The binder, an antibody Fv, covered a largely helical patch of the large ribosomal subunit protein uL18, where acidic, basic and nonpolar side chains lie side by side, along with the adjoining loops.

Target sequence: MKYTRKDSIIKRHRRVRKKVFGTSERPRLSVFRSNMHIYAQVIDDTKQHTLVAASTLEAEVKSTIKSGANCDASIQIGKLIAQRSLEKGIEKVVFDRGGNLYHGRVKALAEAAREAGLDF

Starting design: VH: QVQLVESGPALVKPTQTLTLTCSFSGFSLSLKALIFSWIRQPPGKALEWLALIRGSDRKFYSSSLKTRLTISKDTSKSQVVLTMTNMDPVDTATYYCARVKYYYLDGGFYSDLWGRGTLVTVSS VL: QPVLTQPPSASGTPGQRVTISCSGSSSNIGSYGASWYQQVPGTAPKLLIYGNNKRPSGVPDRFSGSKSATSASLAISGLQSEDEADYYCAASDSSNRWASVFGGGTKLTVL

Modelled complex:
Amino acid sequence: MKYTRKDSIIKRHRRVRKKVFGTSERPRLSVFRSNMHIYAQVIDDTKQHTLVAASTLEAEVKSTIKSGANCDASIQIGKLIAQRSLEKGIEKVVFDRGGNLYHGRVKALAEAAREAGLDF
Amino acid sequence: QVQLVESGPALVKPTQTLTLTCSFSGFSLSLKALIFSWIRQPPGKALEWLALIRGSDRKFYSSSLKTRLTISKDTSKSQVVLTMTNMDPVDTATYYCARVKYYYLDGGFYSDLWGRGTLVTVSS
Amino acid sequence: QPVLTQPPSASGTPGQRVTISCSGSSSNIGSYGASWYQQVPGTAPKLLIYGNNKRPSGVPDRFSGSKSATSASLAISGLQSEDEADYYCAASDSSNRWASVFGGGTKLTVL
């Protein structure tokens, strides 16, 4: 039986997907960072639906930070995503570091969310 | 609108176990979304935090009282329950339940809605 | 002893501005900010201020709060007779962040 390169890529993507999959009971806390901003989402992968989101692009957040690209902003987004999650009854999540190392801004966001009460 | 009502008032004897319920109504969110705490106030004295239960059923207790306290939810009855064992006359107080909220900018928790309170008297 | 320190009493005349102090530490107010509760005798506490200076809906804007380092302050401007009550500050605490620590309360008398 012969595997193609395409089959290998598909199998790898399925494994990555399976590793970090959010359900209705434990949705996925996904972090995306750009050079200038940080974004967090809580996603129910069974419905492909974002339940809550927070980012440094929001006017409310912009008024309280100097830069969207540092650990202080990441801490604030971690706390904000946790607040919005708690308000919707979401406490248990699975963390998706999105291929990023658990370090710097990603770590700051995750630890702030955990300190605010998200369980992961 | 959400209302919180504690059971009682109650008269208990020393060493007995106190069980209080906090009934809530008028809410649009499931019990899973809500965070509750119990606080007591002895007559003429300050407020004292006792326990907190989260939407996930995680539970937290006053360090000095934790061996005597149990907090739980009964979702079928829209109730939060506090049990306190080995009651003593010094435990005579008004007991309050409260809804708790988180504020992200300071990272703290606060009680935005309080029940009317219930007097618990422990006889001597 | 309460973890947060408040003066046991305060007073003012109608129309005056009164401040009530709340002294904490780096483990509570310094890390988590402060909230304030009004308790009219014989009634349950009512939230006045959260997040150091935020008023929930329905609280008059003559109530304001502030924080400096590890201390918090409640200010009541345009003092009215119905403001006569006990006032409690509170904060989360780093040793048990789910717990609330309270001040001893300040009895405000309107003269």

Residues are numbered sequentially along each chain, with H: marking the heavy chain, L: the light chain and no prefix the target. All structures were computed, and each shift in binding reflects a model's assessment of the interface rather than a measurement.

At the start, CDR-H3 lay against the helices carrying E60, T64 and Q76 through Q83. CDR-H2 held the loop residue E91, CDR-H1 touched G89, and CDR-L3 met E115 and G117. Each variant was compared with its parent, the best design up to that point.

Variant 1 combined H:G55->A, H:Y102->F and L:Y32->N, and predicted binding was far weaker. The model could not place the antibody with confidence. In the parent, the H:G55 backbone hydrogen-bonded to E91, H:Y102 rested on K79, Q83 and A116, and L:Y32 had no steady contact. Losing glycine's flexibility or a tyrosine hydroxyl may have mattered.

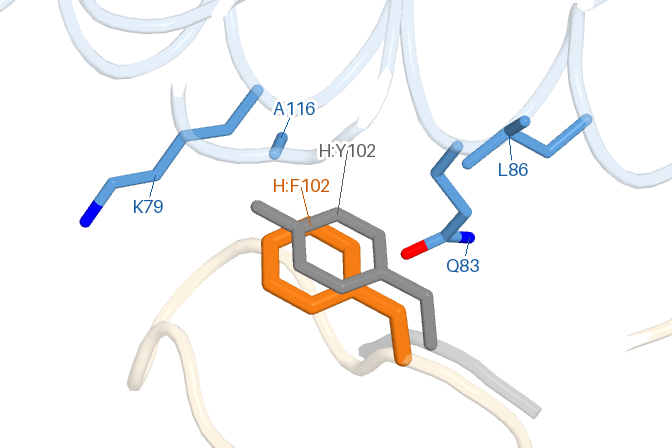
H:Y102->F near K79, Q83, L86 and A116, with the old side chain gray, the new one orange and target residues blue. Each close-up shows one of several predicted models, with close polar atoms joined by dashes; the description keeps to bonds found in a majority of the models.

Variant 2 carried H:L29->I, H:Y103->R and H:Y104->N. Predicted binding fell sharply, and no reliable pose emerged. H:L29 and H:Y103 had only grazed E87 and Q83, whereas H:Y104 had spanned E60, Q76, K79, L80 and Q83. Asparagine could hardly cover that area, though it was not tested alone.

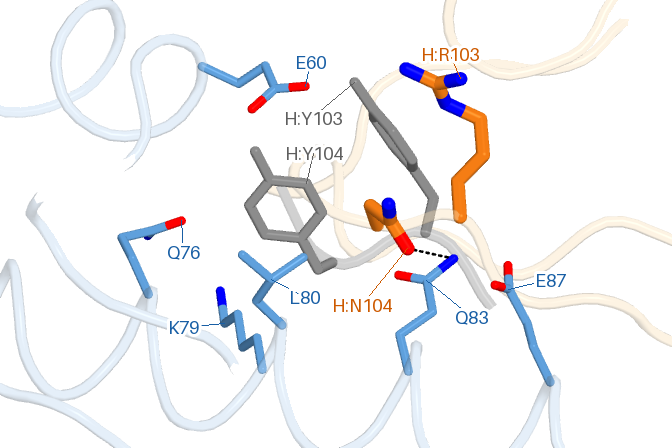
H:Y104->N and H:Y103->R with E60, Q76, K79, L80, Q83 and E87.

With H:L29->H, H:Y103->R and H:L105->F, variant 3 was also predicted to bind much more weakly. Its pose was too uncertain to show whether phenylalanine could replace leucine against T64 and Q76. The arginine shared with variant 2 was a suspect, since it added positive charge to a loop lying over K79.

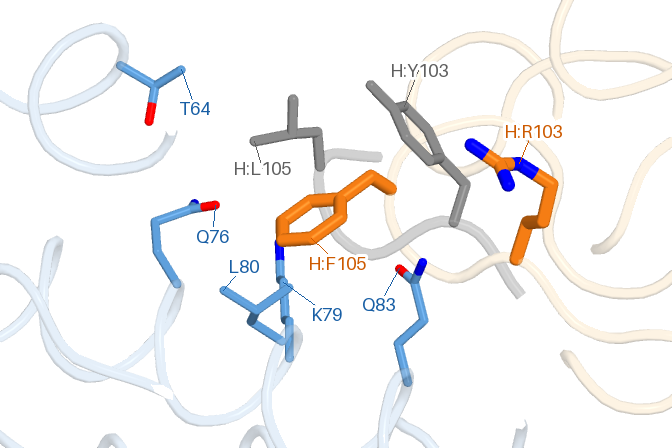
H:L105->F and H:Y103->R with T64, Q76, K79, L80 and Q83.

Variant 4 introduced H:L31->E, H:Y104->W and L:S31->R, and predicted binding grew stronger. Tryptophan gave up tyrosine's hydrogen bond to E60 but kept its packing and its backbone bond to Q83, and also reached V61. The broader ring plausibly suited the nonpolar surface around V61 and L80. Neither H:E31 nor L:R31 made a steady contact here. This became the parent.

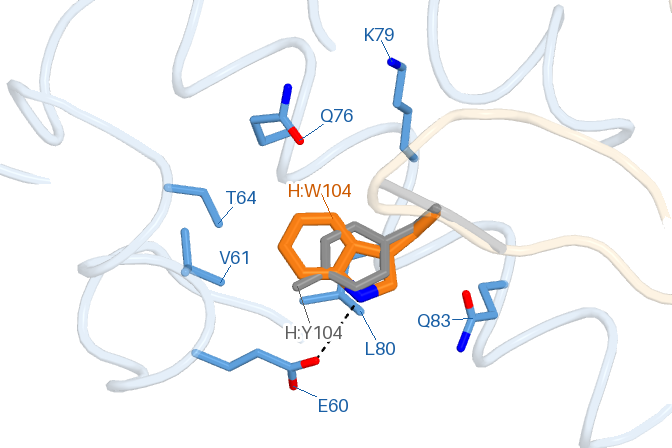
H:Y104->W among E60, V61, T64, Q76, K79, L80 and Q83.

In variant 5, H:Y103->H, H:D106->G and H:S111->P gave stronger predicted binding, and all three were kept. Histidine still only brushed Q83, glycine dropped aspartate's faint contact with K79, and proline stayed off the target. The gains lay elsewhere, suggesting that CDR-H3 had resettled: H:W104 traded packing on Q83 for T64, H:F109 met A116, and L:Y32 hydrogen-bonded to E115. In this new parent, L:R31 also formed a salt bridge with E115.

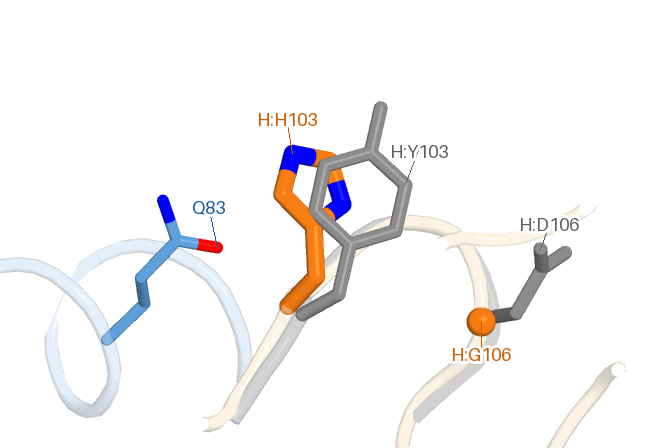
H:Y103->H and H:D106->G beside Q83.

Variant 6 paired H:S56->H with H:Y102->Q and was far weaker in predicted binding. No dependable pose remained. Serine had bonded to E91 through both backbone and hydroxyl, an arrangement that bulkier histidine might disrupt, while glutamine lacked the ring that had covered K79, Q83 and A116.

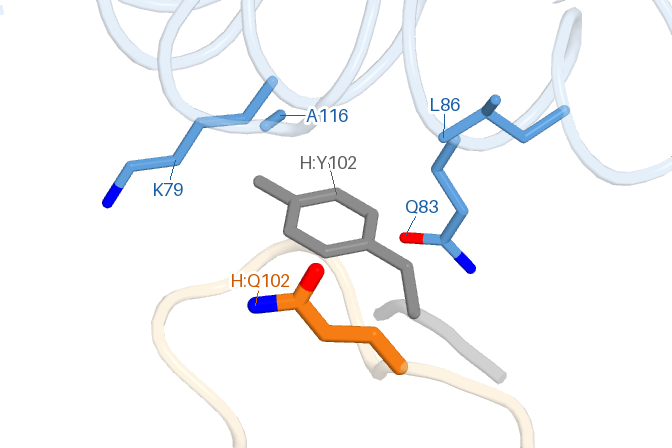
H:Y102->Q near K79, Q83, L86 and A116.

Variant 7 made H:A33->H, H:R54->W and H:W104->S, leaving predicted binding about the same. H:H33 still touched G89. H:W54 lost arginine's salt bridge to E91 and hydrogen bond to the G117 backbone, but it reached L86, and H:R58 took over both polar interactions. H:S104 let go of E60, V61, T64 and Q76 while adding a hydrogen bond to Q83. These substitutes may have offset the losses. The parent was retained.

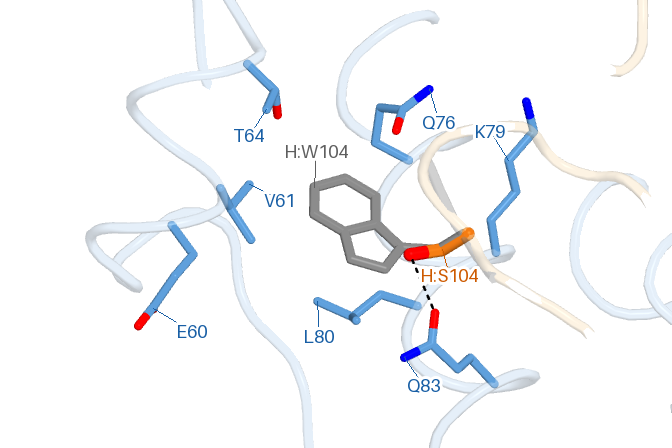
H:W104->S among E60, V61, T64, Q76, K79, L80 and Q83.

H:L105->F and L:R31->V, in variant 8, weakened predicted binding. Phenylalanine sat on T64 as leucine had, and H:W104 regained packing on Q83, but valine could not pair with E115. The missing salt bridge was the most visible cost, although the larger ring may have contributed.

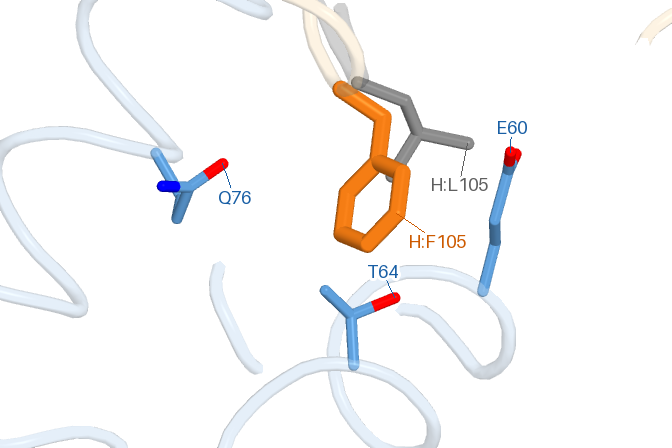
H:L105->F beside E60, T64 and Q76.

Variant 9 brought in H:S30->P and H:L105->I, and predicted binding strengthened. Serine had scarcely touched G89, whereas proline packed against K88 and may have stiffened CDR-H1. Isoleucine made less contact with T64 than leucine, so the contacts pointed toward proline without isolating it. Both changes entered the parent.

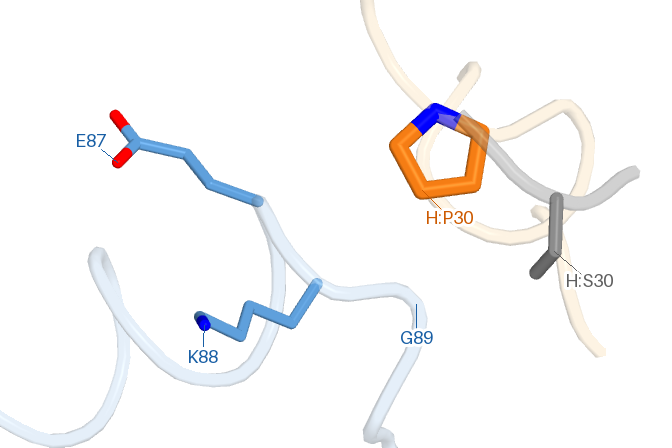
H:S30->P beside E87, K88 and G89.

Variant 10 tested H:G108->A, L:S92->W and L:R97->N, with no appreciable shift in predicted binding. None of the new residues held the target steadily. Asparagine lost arginine's packing and hydrogen bond to the E115 backbone, suggesting that these were dispensable, perhaps because CDR-L1 also engaged E115.

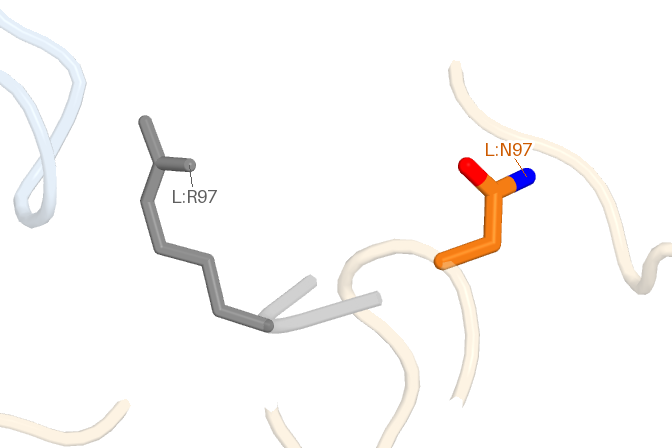
L:R97->N, with the old binder laid onto the new pose and no target residue close enough to draw.

For variant 11, with H:R58->K, L:S92->W and L:S100->T, predicted binding was essentially unchanged. Lysine grazed D119, and threonine stayed clear of the target. L:W92 packed on E115 as L:R97 ceased to, apparently exchanging one contact for another.

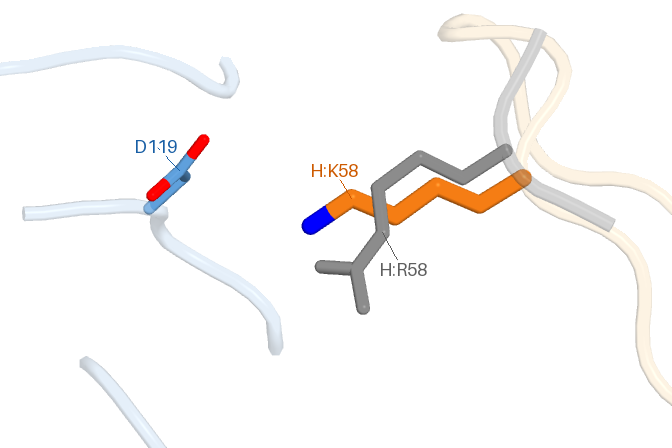
H:R58->K near D119.

Variant 12 grouped H:G108->A, L:S92->W and L:S100->T and roughly matched the parent in predicted binding. Tryptophan again lay against E115, while L:R97 lost both its packing and its hydrogen bond there. Alanine and threonine added no steady contacts.

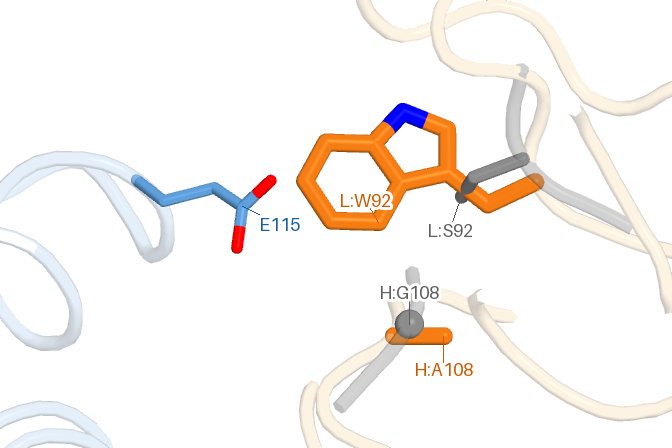
L:S92->W and H:G108->A with E115.

Variant 13 used H:R58->K and L:S92->W, and predicted binding stayed level. Neither residue made a steady contact, yet L:R97 again released E115. The tryptophan may have unsettled CDR-L3, and none of these combinations was carried forward.

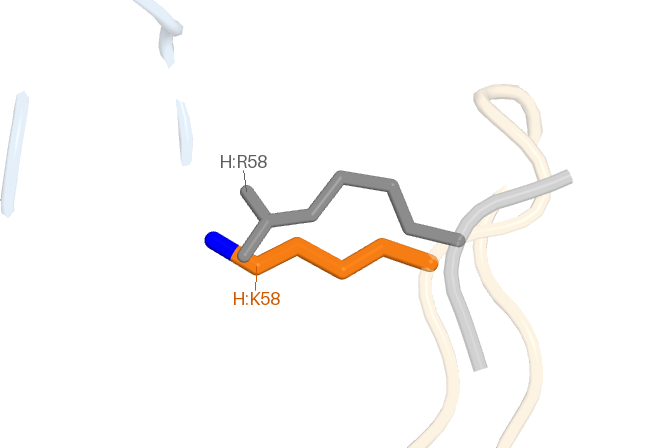
H:R58->K, with no target residue close enough to draw.

Variant 14 contained H:R54->Y, H:G107->K and L:R31->Y, and predicted binding dropped steeply. H:Y54 packed on L86 and E91 but lost the salt bridge and its hold on G117. H:R58 bonded to the G117 backbone but, unlike in variant 7, did not pair with E91. H:K107 pressed against the like-charged K79, probably unfavorably. The L:R31 salt bridge disappeared, as did the packing of L:Y32 on E115 and H:P30 on K88.

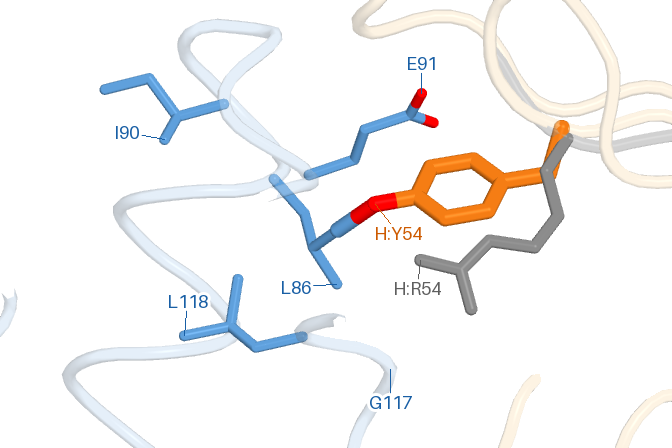
H:R54->Y among L86, I90, E91, G117 and L118.

In variant 15, H:S56->G, H:G107->K and L:R31->K made predicted binding much weaker. The pose was unresolved, so the cause remained uncertain. Glycine removed the hydroxyl that had bonded to E91, and H:K107 again risked repelling K79. L:K31 kept the positive charge but had less reach toward E115 than arginine.

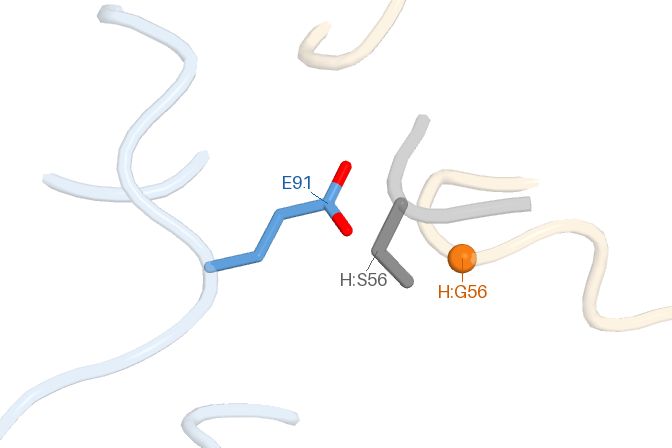
H:S56->G beside E91.

Variant 16, bearing H:G107->L, L:R31->H and L:Y32->W, was predicted to bind more weakly. Leucine packed on K79, which glycine had only skimmed, while H:P30 lost K88. Both new light-chain residues lay against E115, but histidine offered a hydrogen bond in place of the salt bridge, and tryptophan lost tyrosine's hydrogen bond. Extra packing seemed a poor substitute for polar partners to this carboxylate.

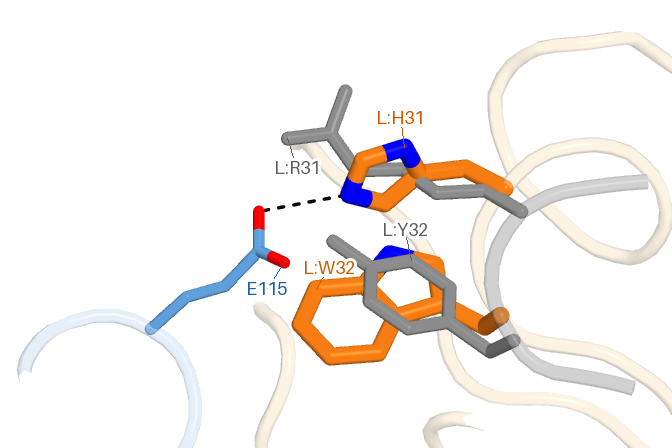
L:Y32->W and L:R31->H around E115.

Variant 17 joined H:S56->P, H:Y102->R and H:H103->Y, and predicted binding was greatly weakened. No trustworthy placement was found. Proline has neither the hydroxyl nor the backbone NH that serine could offer E91, and arginine put positive charge where a ring had met K79. H:Y103 merely restored a starting residue that had grazed Q83, making it a less likely cause.

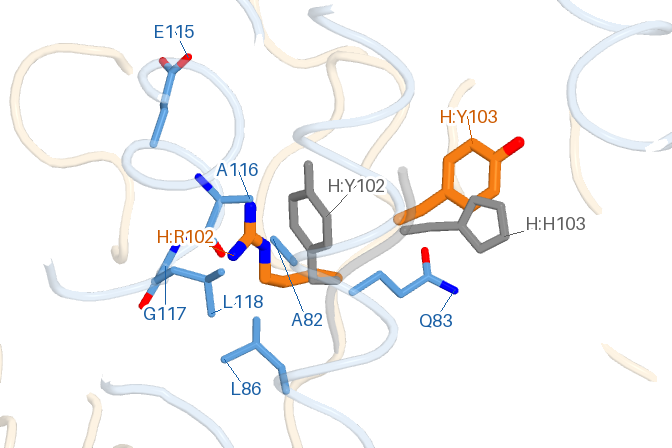
H:Y102->R and H:H103->Y, with the variant laid onto the earlier design's pose, near A82, Q83, L86, E115, A116, G117 and L118.

Variant 9 was the best design overall, with a confidently modelled interface and far stronger predicted binding than the start. It carried H:S30->P, H:L31->E, H:Y103->H, H:Y104->W, H:L105->I, H:D106->G, H:S111->P and L:S31->R.

Final design: VH: QVQLVESGPALVKPTQTLTLTCSFSGFSLPEKALIFSWIRQPPGKALEWLALIRGSDRKFYSSSLKTRLTISKDTSKSQVVLTMTNMDPVDTATYYCARVKYHWIGGGFYPDLWGRGTLVTVSS VL: QPVLTQPPSASGTPGQRVTISCSGSSSNIGRYGASWYQQVPGTAPKLLIYGNNKRPSGVPDRFSGSKSATSASLAISGLQSEDEADYYCAASDSSNRWASVFGGGTKLTVL

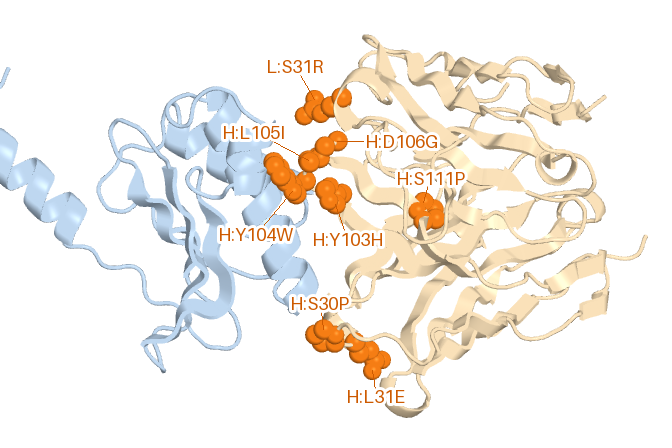
The whole final complex, with the target pale blue, the binder pale orange and side chains that differ from the start as orange spheres.

The predictions favored polar partners for two target glutamates and aromatic cover over the helices, though changes always came in groups and no single residue's role was proven. E91 was best served by H:R54 with the small H:G55 and H:S56, and E115 by L:R31 with L:Y32. Over the helices, the preferred residues were tyrosine at H:102 and tryptophan at H:104, although serine at H:104 was tolerated in a variant with compensating contacts. Proline at H:30 suited the edge by K88, while H:R58, L:S92 and L:R97 had room to vary.

The predictions argued against replacing H:S56 or H:Y102, since every variant that did so lost its pose, and against giving up the arginine at L:31. They also discouraged bulk at H:107 and added positive charge at H:102, H:103 or H:107, on the loop that lay over K79.